Side-chain changes in a nanobody designed against a thioredoxin family protein

The target was a thioredoxin family protein from a Planctomycetales bacterium.

Target sequence: MRTLVLLSIAFATQLASAAEPALIGNNIAWRAEYDSAYREMQAEQRPMLVYIKSDACLYCRRMESTYNDPTVVNEVRGRFVPTVINSTTNPALARKLGARVYPTTVIISADGNIVDAIPGYLTADQFHARLRTAKTR

Starting nanobody, numbered sequentially along the chain: QVQLVESGGGLVQAGGSLRLSCAASGINIRGYAMAWYRQDPGKQRALVARIIGDVIIEYDDSVKGRFTISRDNAKNTVHLQMNSLKPEDTAVYYCNAENLFSDAEYWGQGTQVTVSS

A model of the two together, with the target as the first chain:
Amino acid sequence: MRTLVLLSIAFATQLASAAEPALIGNNIAWRAEYDSAYREMQAEQRPMLVYIKSDACLYCRRMESTYNDPTVVNEVRGRFVPTVINSTTNPALARKLGARVYPTTVIISADGNIVDAIPGYLTADQFHARLRTAKTR
Amino acid sequence: QVQLVESGGGLVQAGGSLRLSCAASGINIRGYAMAWYRQDPGKQRALVARIIGDVIIEYDDSVKGRFTISRDNAKNTVHLQMNSLKPEDTAVYYCNAENLFSDAEYWGQGTQVTVSS
Repeated sequence: MRTLVLLSIAFATQLASAAEPALIGNNIAWRAEYDSAYREMQAEQRPMLVYIKSDACLYCRRMESTYNDPTVVNEVRGRFVPTVINSTTNPALARKLGARVYPTTVIISADGNIVDAIPGYLTADQFHARLRTAKTR
Repeated sequence: QVQLVESGGGLVQAGGSLRLSCAASGINIRGYAMAWYRQDPGKQRALVARIIGDVIIEYDDSVKGRFTISRDNAKNTVHLQMNSLKPEDTAVYYCNAENLFSDAEYWGQGTQVTVSS
């Protein structure tokens, strides 16, 4: 039973424990399973932020640096249920969410609607601005 | 019970326009990828246009600039505006809904579009 949440390792925040999300850094508690993130979105009435990456994605490292910027971290932790999808291992889900380039960030409102889709890398300032405006849409 | 009901098909001369509508019941289209497919006799259905949520739109290359997909969340409907129609656009057109959070997928019964020379 256990400590499966081991990746969260270092924390009692039970969720960074999926091994793969540790590669994004440890400042945002990325949910490893899209289905679980969806159920959490429904339960907490908070929007989802979906980071879609691939294994061979050169610009994903830059975007992950943006995701570790303190201003972005604060906005994401305060407002969203964050989850990550690796299109290499789950190409059908990435396709269903409309991702054709990587990285892509998709914002889903609490009622299940995709309200923003951000293809490619953005700097921390640009990305923070998009996060702020997505709520008003 | 989920239903997708297409309307707006018919006979039109080349260069004309049609507007297809898909009325959904039993689901809220906001949580779905909505699409129009076409089917020629003896062939598999082929994607024409897809709208995912409010912001993601995809078109087959053959219809870009001529067709526009849209959705009205309040009326729970999806539309395909078909302009500059060509005889090769003749097909049965189907509405499709694919749930963004599960494996559920639904199809309408189809509406015939016929474009004469």

All structures and outcomes described here were computed from predicted complexes rather than measured.

(1) With tryptophan in place of both Arg50 and Ile56 in CDR2, the nanobody was predicted to bind less tightly than the starting sequence, which remained the parent. Trp50 packed against target Arg95, where the arginine had made no consistent contact. Trp56 kept the isoleucine's contacts with target Gly98 and Ala117 and hydrogen-bonded to the backbone of Leu97, but lost Ile114. That lost hydrophobic contact may have outweighed the gains, although neither change was tested alone.

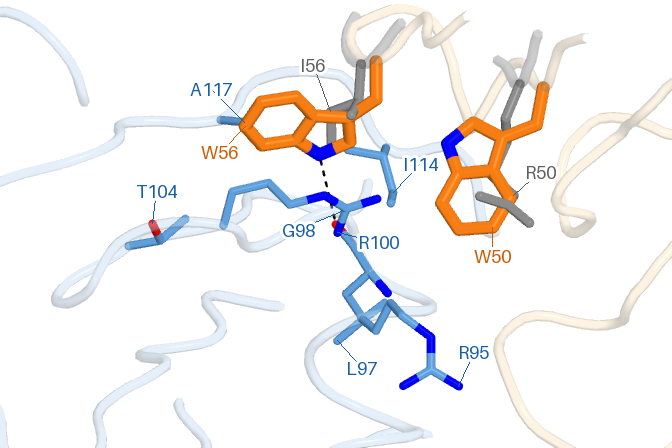
Tryptophan in place of Arg50 and Ile56 near target Arg95, Leu97, Gly98, Ile114 and Ala117, with old side chains gray, new ones orange and target residues blue. The close-ups each come from a single predicted structure, whose polar contacts are dashed; the text goes by what most predictions agree on, which may be fewer bonds.

(2) Under tyrosine in place of both Gly53 in CDR2 and Phe101 in CDR3, the modelled interaction was strongly disfavoured, and no reliable pose emerged. Gly53 had only grazed target Asn113 and Ile114, while Phe101 had packed against target Tyr34, Tyr38, Ile108 and Gly112. Either a ring at position 53 or a hydroxyl in that largely nonpolar patch could have been hard to accommodate.

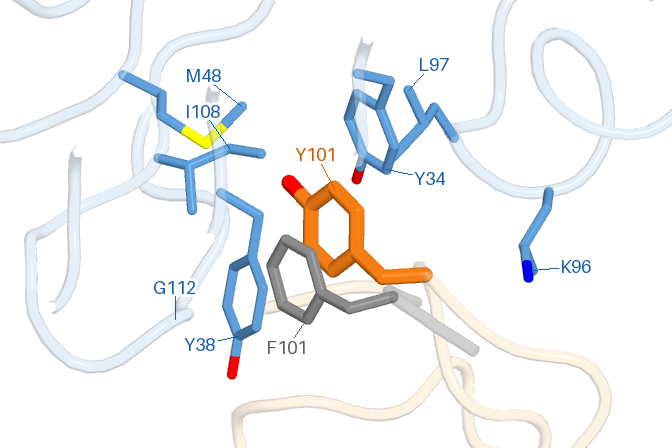
Tyrosine in place of Phe101, overlaid on the parent pose near target Tyr34, Tyr38, Ile108 and Gly112.

(3) As for tryptophan in place of Val55 in CDR2 and alanine in place of Ser102 in CDR3, predicted binding ended up far worse, with no dependable placement. Val55 had rested on the target's Ile114, Val115 and Asp116, where an indole might be too bulky. Ser102 had bonded to target Lys96 through its backbone, which alanine could in principle also do. The two effects could not be separated.

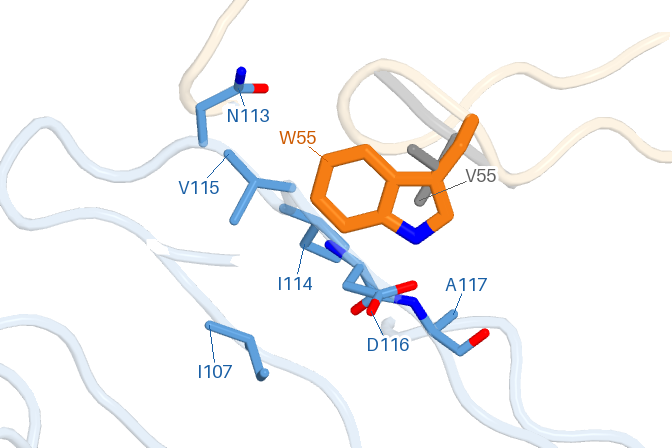
Tryptophan in place of Val55, overlaid on the parent pose beside target Ile114, Val115 and Asp116.

(4) The design with asparagine in place of Arg30 and proline in place of Gly31, both in CDR1, was expected to bind more tightly and became the parent sequence. Arg30 had formed a salt bridge with target Asp111 and packed on Asn113; Asn30 instead hydrogen-bonded to Asp111 and lay against it. Pro31 packed on target Gly112, which the glycine had scarcely reached, and the nanobody's framework Asn73 gained a hydrogen bond to target Asn113. A closer fit and a stiffer loop may together have repaid the lost salt bridge.

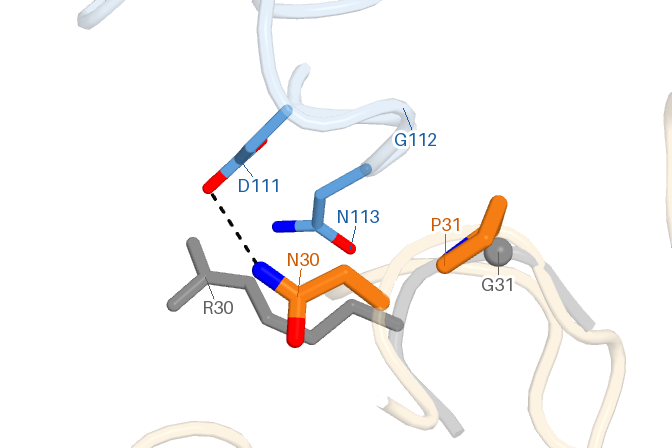
Asparagine in place of Arg30 and proline in place of Gly31 beside target Asp111, Gly112 and Asn113.

(5) With histidine in place of Ile56, proline in place of Asn99 and glycine in place of Asp103, the computed interaction was favoured, and all three changes were carried forward. His56 kept the contact with target Gly98 and exchanged Ala117 for packing and a hydrogen bond with Arg100, suggesting that a polar ring suited this spot. In CDR3, Pro99 preserved the backbone hydrogen bond to target Lys96, and position 103 made no lasting contact before or after. The nanobody's Ser102 gained backbone and side-chain hydrogen bonds to target Asp35, and its Val55 gained packing on target Ile114, whereas its Phe101 retained only target Tyr38. No single change could be credited.

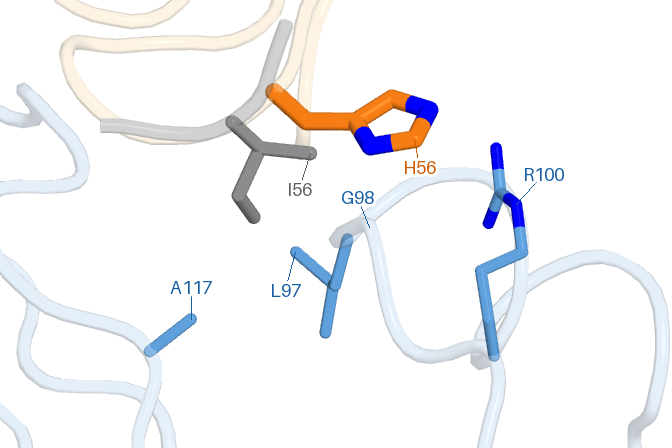
Histidine in place of Ile56 near target Gly98, Arg100 and Ala117.

(6) Given threonine in place of Pro31, valine in place of Gly53 and aspartate in place of His56, the nanobody came out far worse in predicted binding and could not be positioned with confidence. The design gave up the proline on target Gly112 and the histidine on target Gly98 and Arg100, while adding a branched side chain near target Asn113 and Ile114. Any of these could have unsettled the complex.

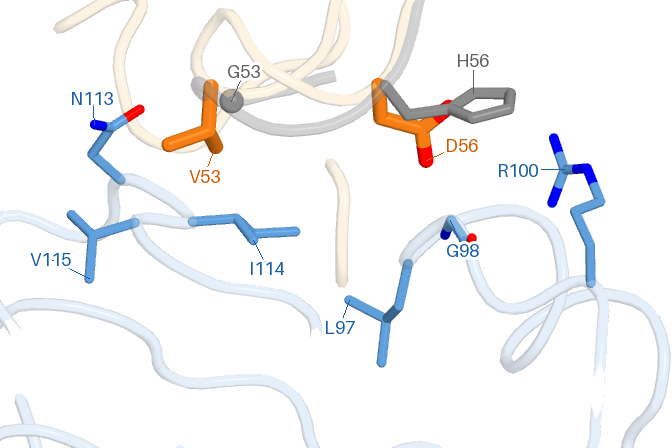
Aspartate in place of His56 and valine in place of Gly53, overlaid on the parent pose near target Gly98, Arg100, Asn113 and Ile114.

(7) The design with valine in place of Gly53 and glycine in place of Pro99 was predicted to bind much less tightly than the parent sequence, again without a trustworthy pose. Glycine could still offer a backbone bond to target Lys96, but might have loosened CDR3. Valine may also have crowded target Asn113 and Ile114, or disturbed a CDR2 turn that relied on glycine.

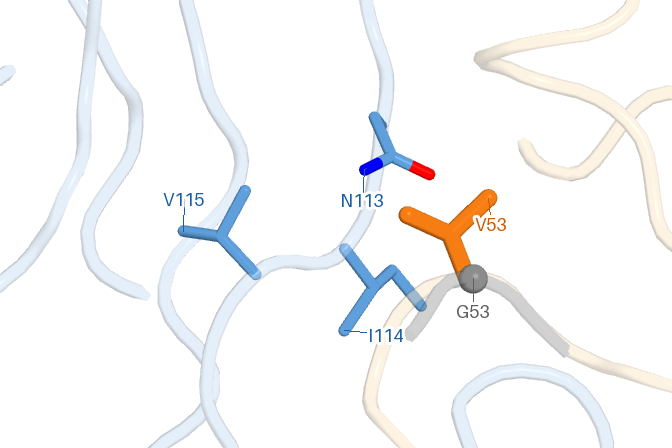
Valine in place of Gly53, overlaid on the parent pose beside target Asn113, Ile114 and Val115.

(8) Under phenylalanine in place of Val55 and aspartate in place of His56, the predicted interaction was heavily disfavoured. Phe55 covered the same target stretch as valine, Ile114 to Ala117, so its bulk reached no new residue. Asp56 formed a salt bridge with target Arg100, but the histidine's packing on Gly98 and Arg100 disappeared, as did the salt bridge from the nanobody's Glu58 to that arginine. The new carboxylate may simply have displaced an existing partner.

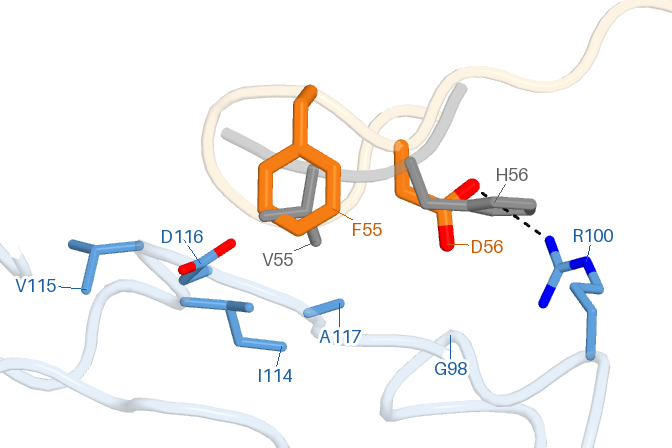
Phenylalanine in place of Val55 and aspartate in place of His56 near target Arg100 and the stretch from Ile114 to Ala117.

(9) As for methionine in place of Phe101 and isoleucine in place of Ser102, modelled binding ended up much weaker. Met101 still packed on target Tyr38 and also reached Arg39, but offered no aromatic ring. Ile102 lay against target Asp35 without either of the serine's hydrogen bonds. Setting a nonpolar group against a carboxylate was plausibly costly, though the methionine may have contributed.

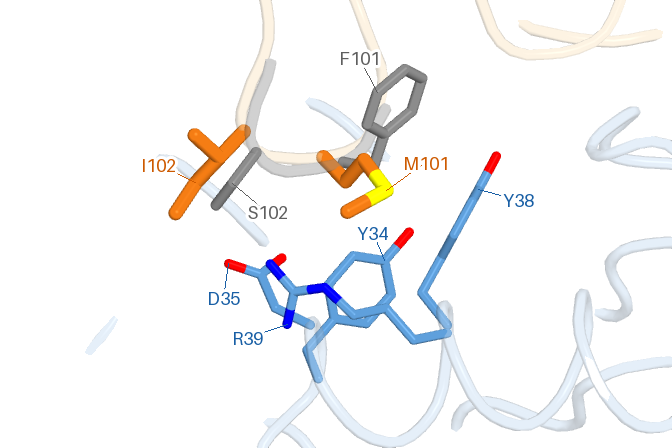
Methionine in place of Phe101 and isoleucine in place of Ser102 near target Asp35, Tyr38 and Arg39.

(10) The design with tyrosine in place of Pro31 was expected to bind far less tightly. Tyr31 kept the contact with target Gly112 and extended to Tyr38 and Gln42, but its neighbours rearranged. The nanobody's Asn30 left the side chain of target Asp111 for its backbone and for Gly112, and framework Arg71 replaced Asn73 as a partner of target Asn113. The compact proline apparently supported a better fit to this target loop than the wider-reaching ring.

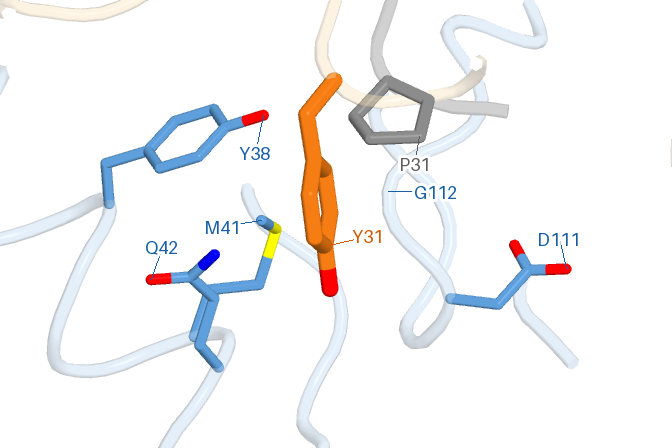
Tyrosine in place of Pro31 near target Tyr38, Gln42, Asp111 and Gly112.

(11) With tyrosine in place of Gly53 and tryptophan in place of Pro99, the computed interaction was strongly disfavoured, and no credible pose was found. Large rings had replaced a glycine skimming target Asn113 and Ile114 and a proline whose backbone bonded to target Lys96. Every design that altered Gly53 fared this way, suggesting little room there, although each carried another change as well.

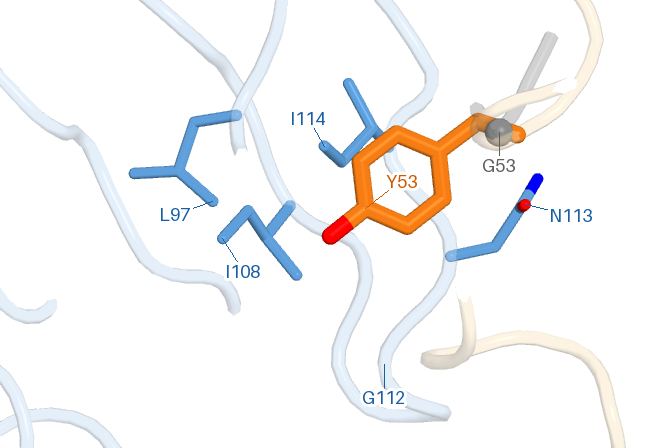
Tyrosine in place of Gly53, overlaid on the parent pose near target Gly112, Asn113 and Ile114.

(12) Given aspartate in place of Asn30 and glycine in place of Leu100, the nanobody fell far behind in predicted binding, and its placement was uncertain. Asn30 had hydrogen-bonded to target Asp111, which an aspartate would tend to repel. Leu100 in CDR3 had bonded through its backbone to target Tyr34 and packed on Lys96, Leu97 and Ile114, so glycine removed a hydrophobic anchor. Either change could account for the result.

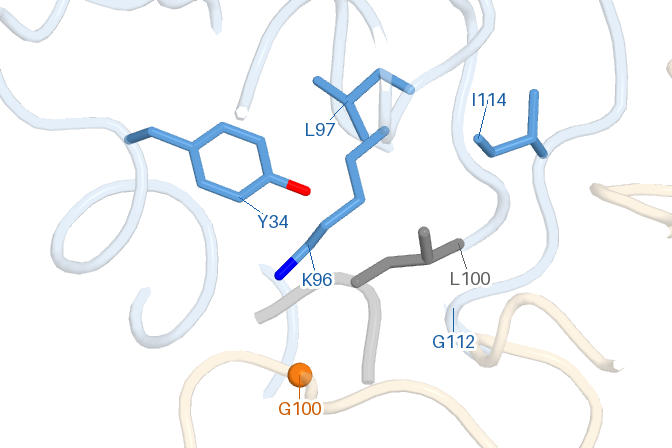
Glycine in place of Leu100, overlaid on the parent pose near target Tyr34, Lys96, Leu97 and Ile114.

(13) The design with valine in place of Ala33 in CDR1 was predicted to bind more tightly and became the parent sequence. Alanine had made no persistent contact, whereas Val33 packed on target Lys96, and the nanobody's Ile52 gained contact with target Gly98. The added methyl groups probably filled space along the lysine's aliphatic stem. The gain came despite the nanobody's Leu100 leaving target Leu97 and its Ser102 losing the backbone bond to target Asp35.

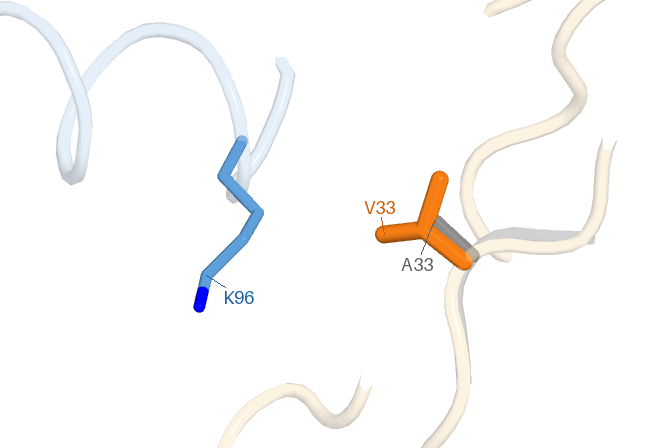
Valine in place of Ala33 beside target Lys96.

(14) Under valine in place of Asp54 in CDR2, the modelled interaction was sharply disfavoured. Val54 kept the backbone-to-backbone hydrogen bond with target Ile114 and packed on Val115, but could not reproduce the aspartate's hydrogen bond to Asn113. Elsewhere, the nanobody's His56 gained contact with target Gly98, while its Val33 lost target Lys96. The polar bond appeared to be worth more than the added nonpolar contact.

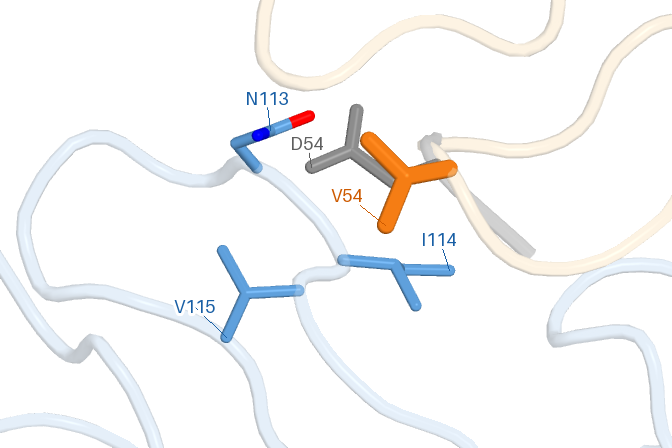
Valine in place of Asp54 beside target Asn113, Ile114 and Val115.

(15) As for tryptophan in place of Ser102, predicted binding ended up far worse. Trp102 packed on target Asp35 without the serine's hydrogen bond, and the nanobody's Ile52 lost contact with target Gly98. Because this change was made alone, it supported the inference from design 9 that the aspartate was better met by a small hydroxyl than by hydrophobic bulk.

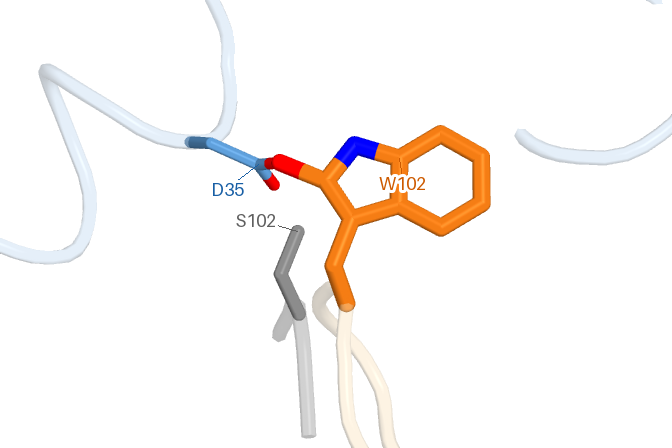
Tryptophan in place of Ser102 beside target Asp35.

Design 13 was the best overall, with a confidently modelled interface and much better predicted binding than the starting nanobody. It carried Asn30, Pro31, Val33, His56, Pro99 and Gly103.

Final sequence: QVQLVESGGGLVQAGGSLRLSCAASGININPYVMAWYRQDPGKQRALVARIIGDVHIEYDDSVKGRFTISRDNAKNTVHLQMNSLKPEDTAVYYCNAEPLFSGAEYWGQGTQVTVSS

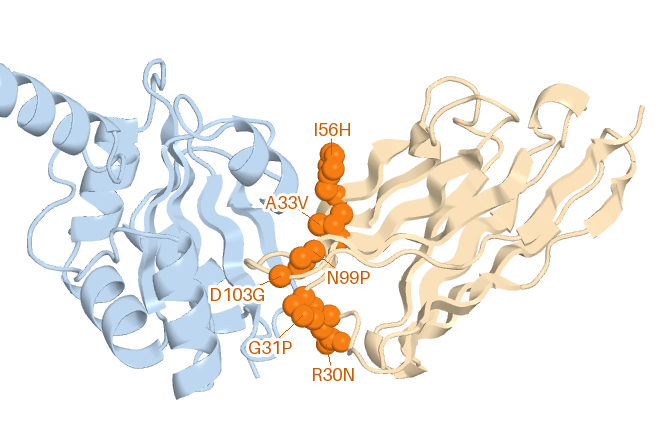
The whole final complex, with the target pale blue, the nanobody pale orange and side chains that differ from the start as orange spheres.

The predictions favoured compact side chains and well-matched hydrogen bonds. The target loop from Asp111 to Asn113 was best met by the nanobody's neutral Asn30, rigid Pro31 and polar Asp54 and Asn73. The backbone of Asp54 paired with target Ile114, with Val55 packed alongside. Target Lys96 received nonpolar packing from Val33 and Ile52 and a backbone bond from Pro99, while target Arg100 was engaged by His56 and Glu58. In CDR3, Leu100 packed on target Ile114, Phe101 lay on target Tyr38, and Ser102 supplied a hydroxyl to target Asp35.

The clearest things to avoid, each tested alone, were tyrosine at nanobody position 31, valine at 54 and tryptophan at 102. Combined changes argued more tentatively against replacing Gly53, placing aromatic rings at 55, introducing aspartate at 30 or 56, and removing the Leu100 side chain.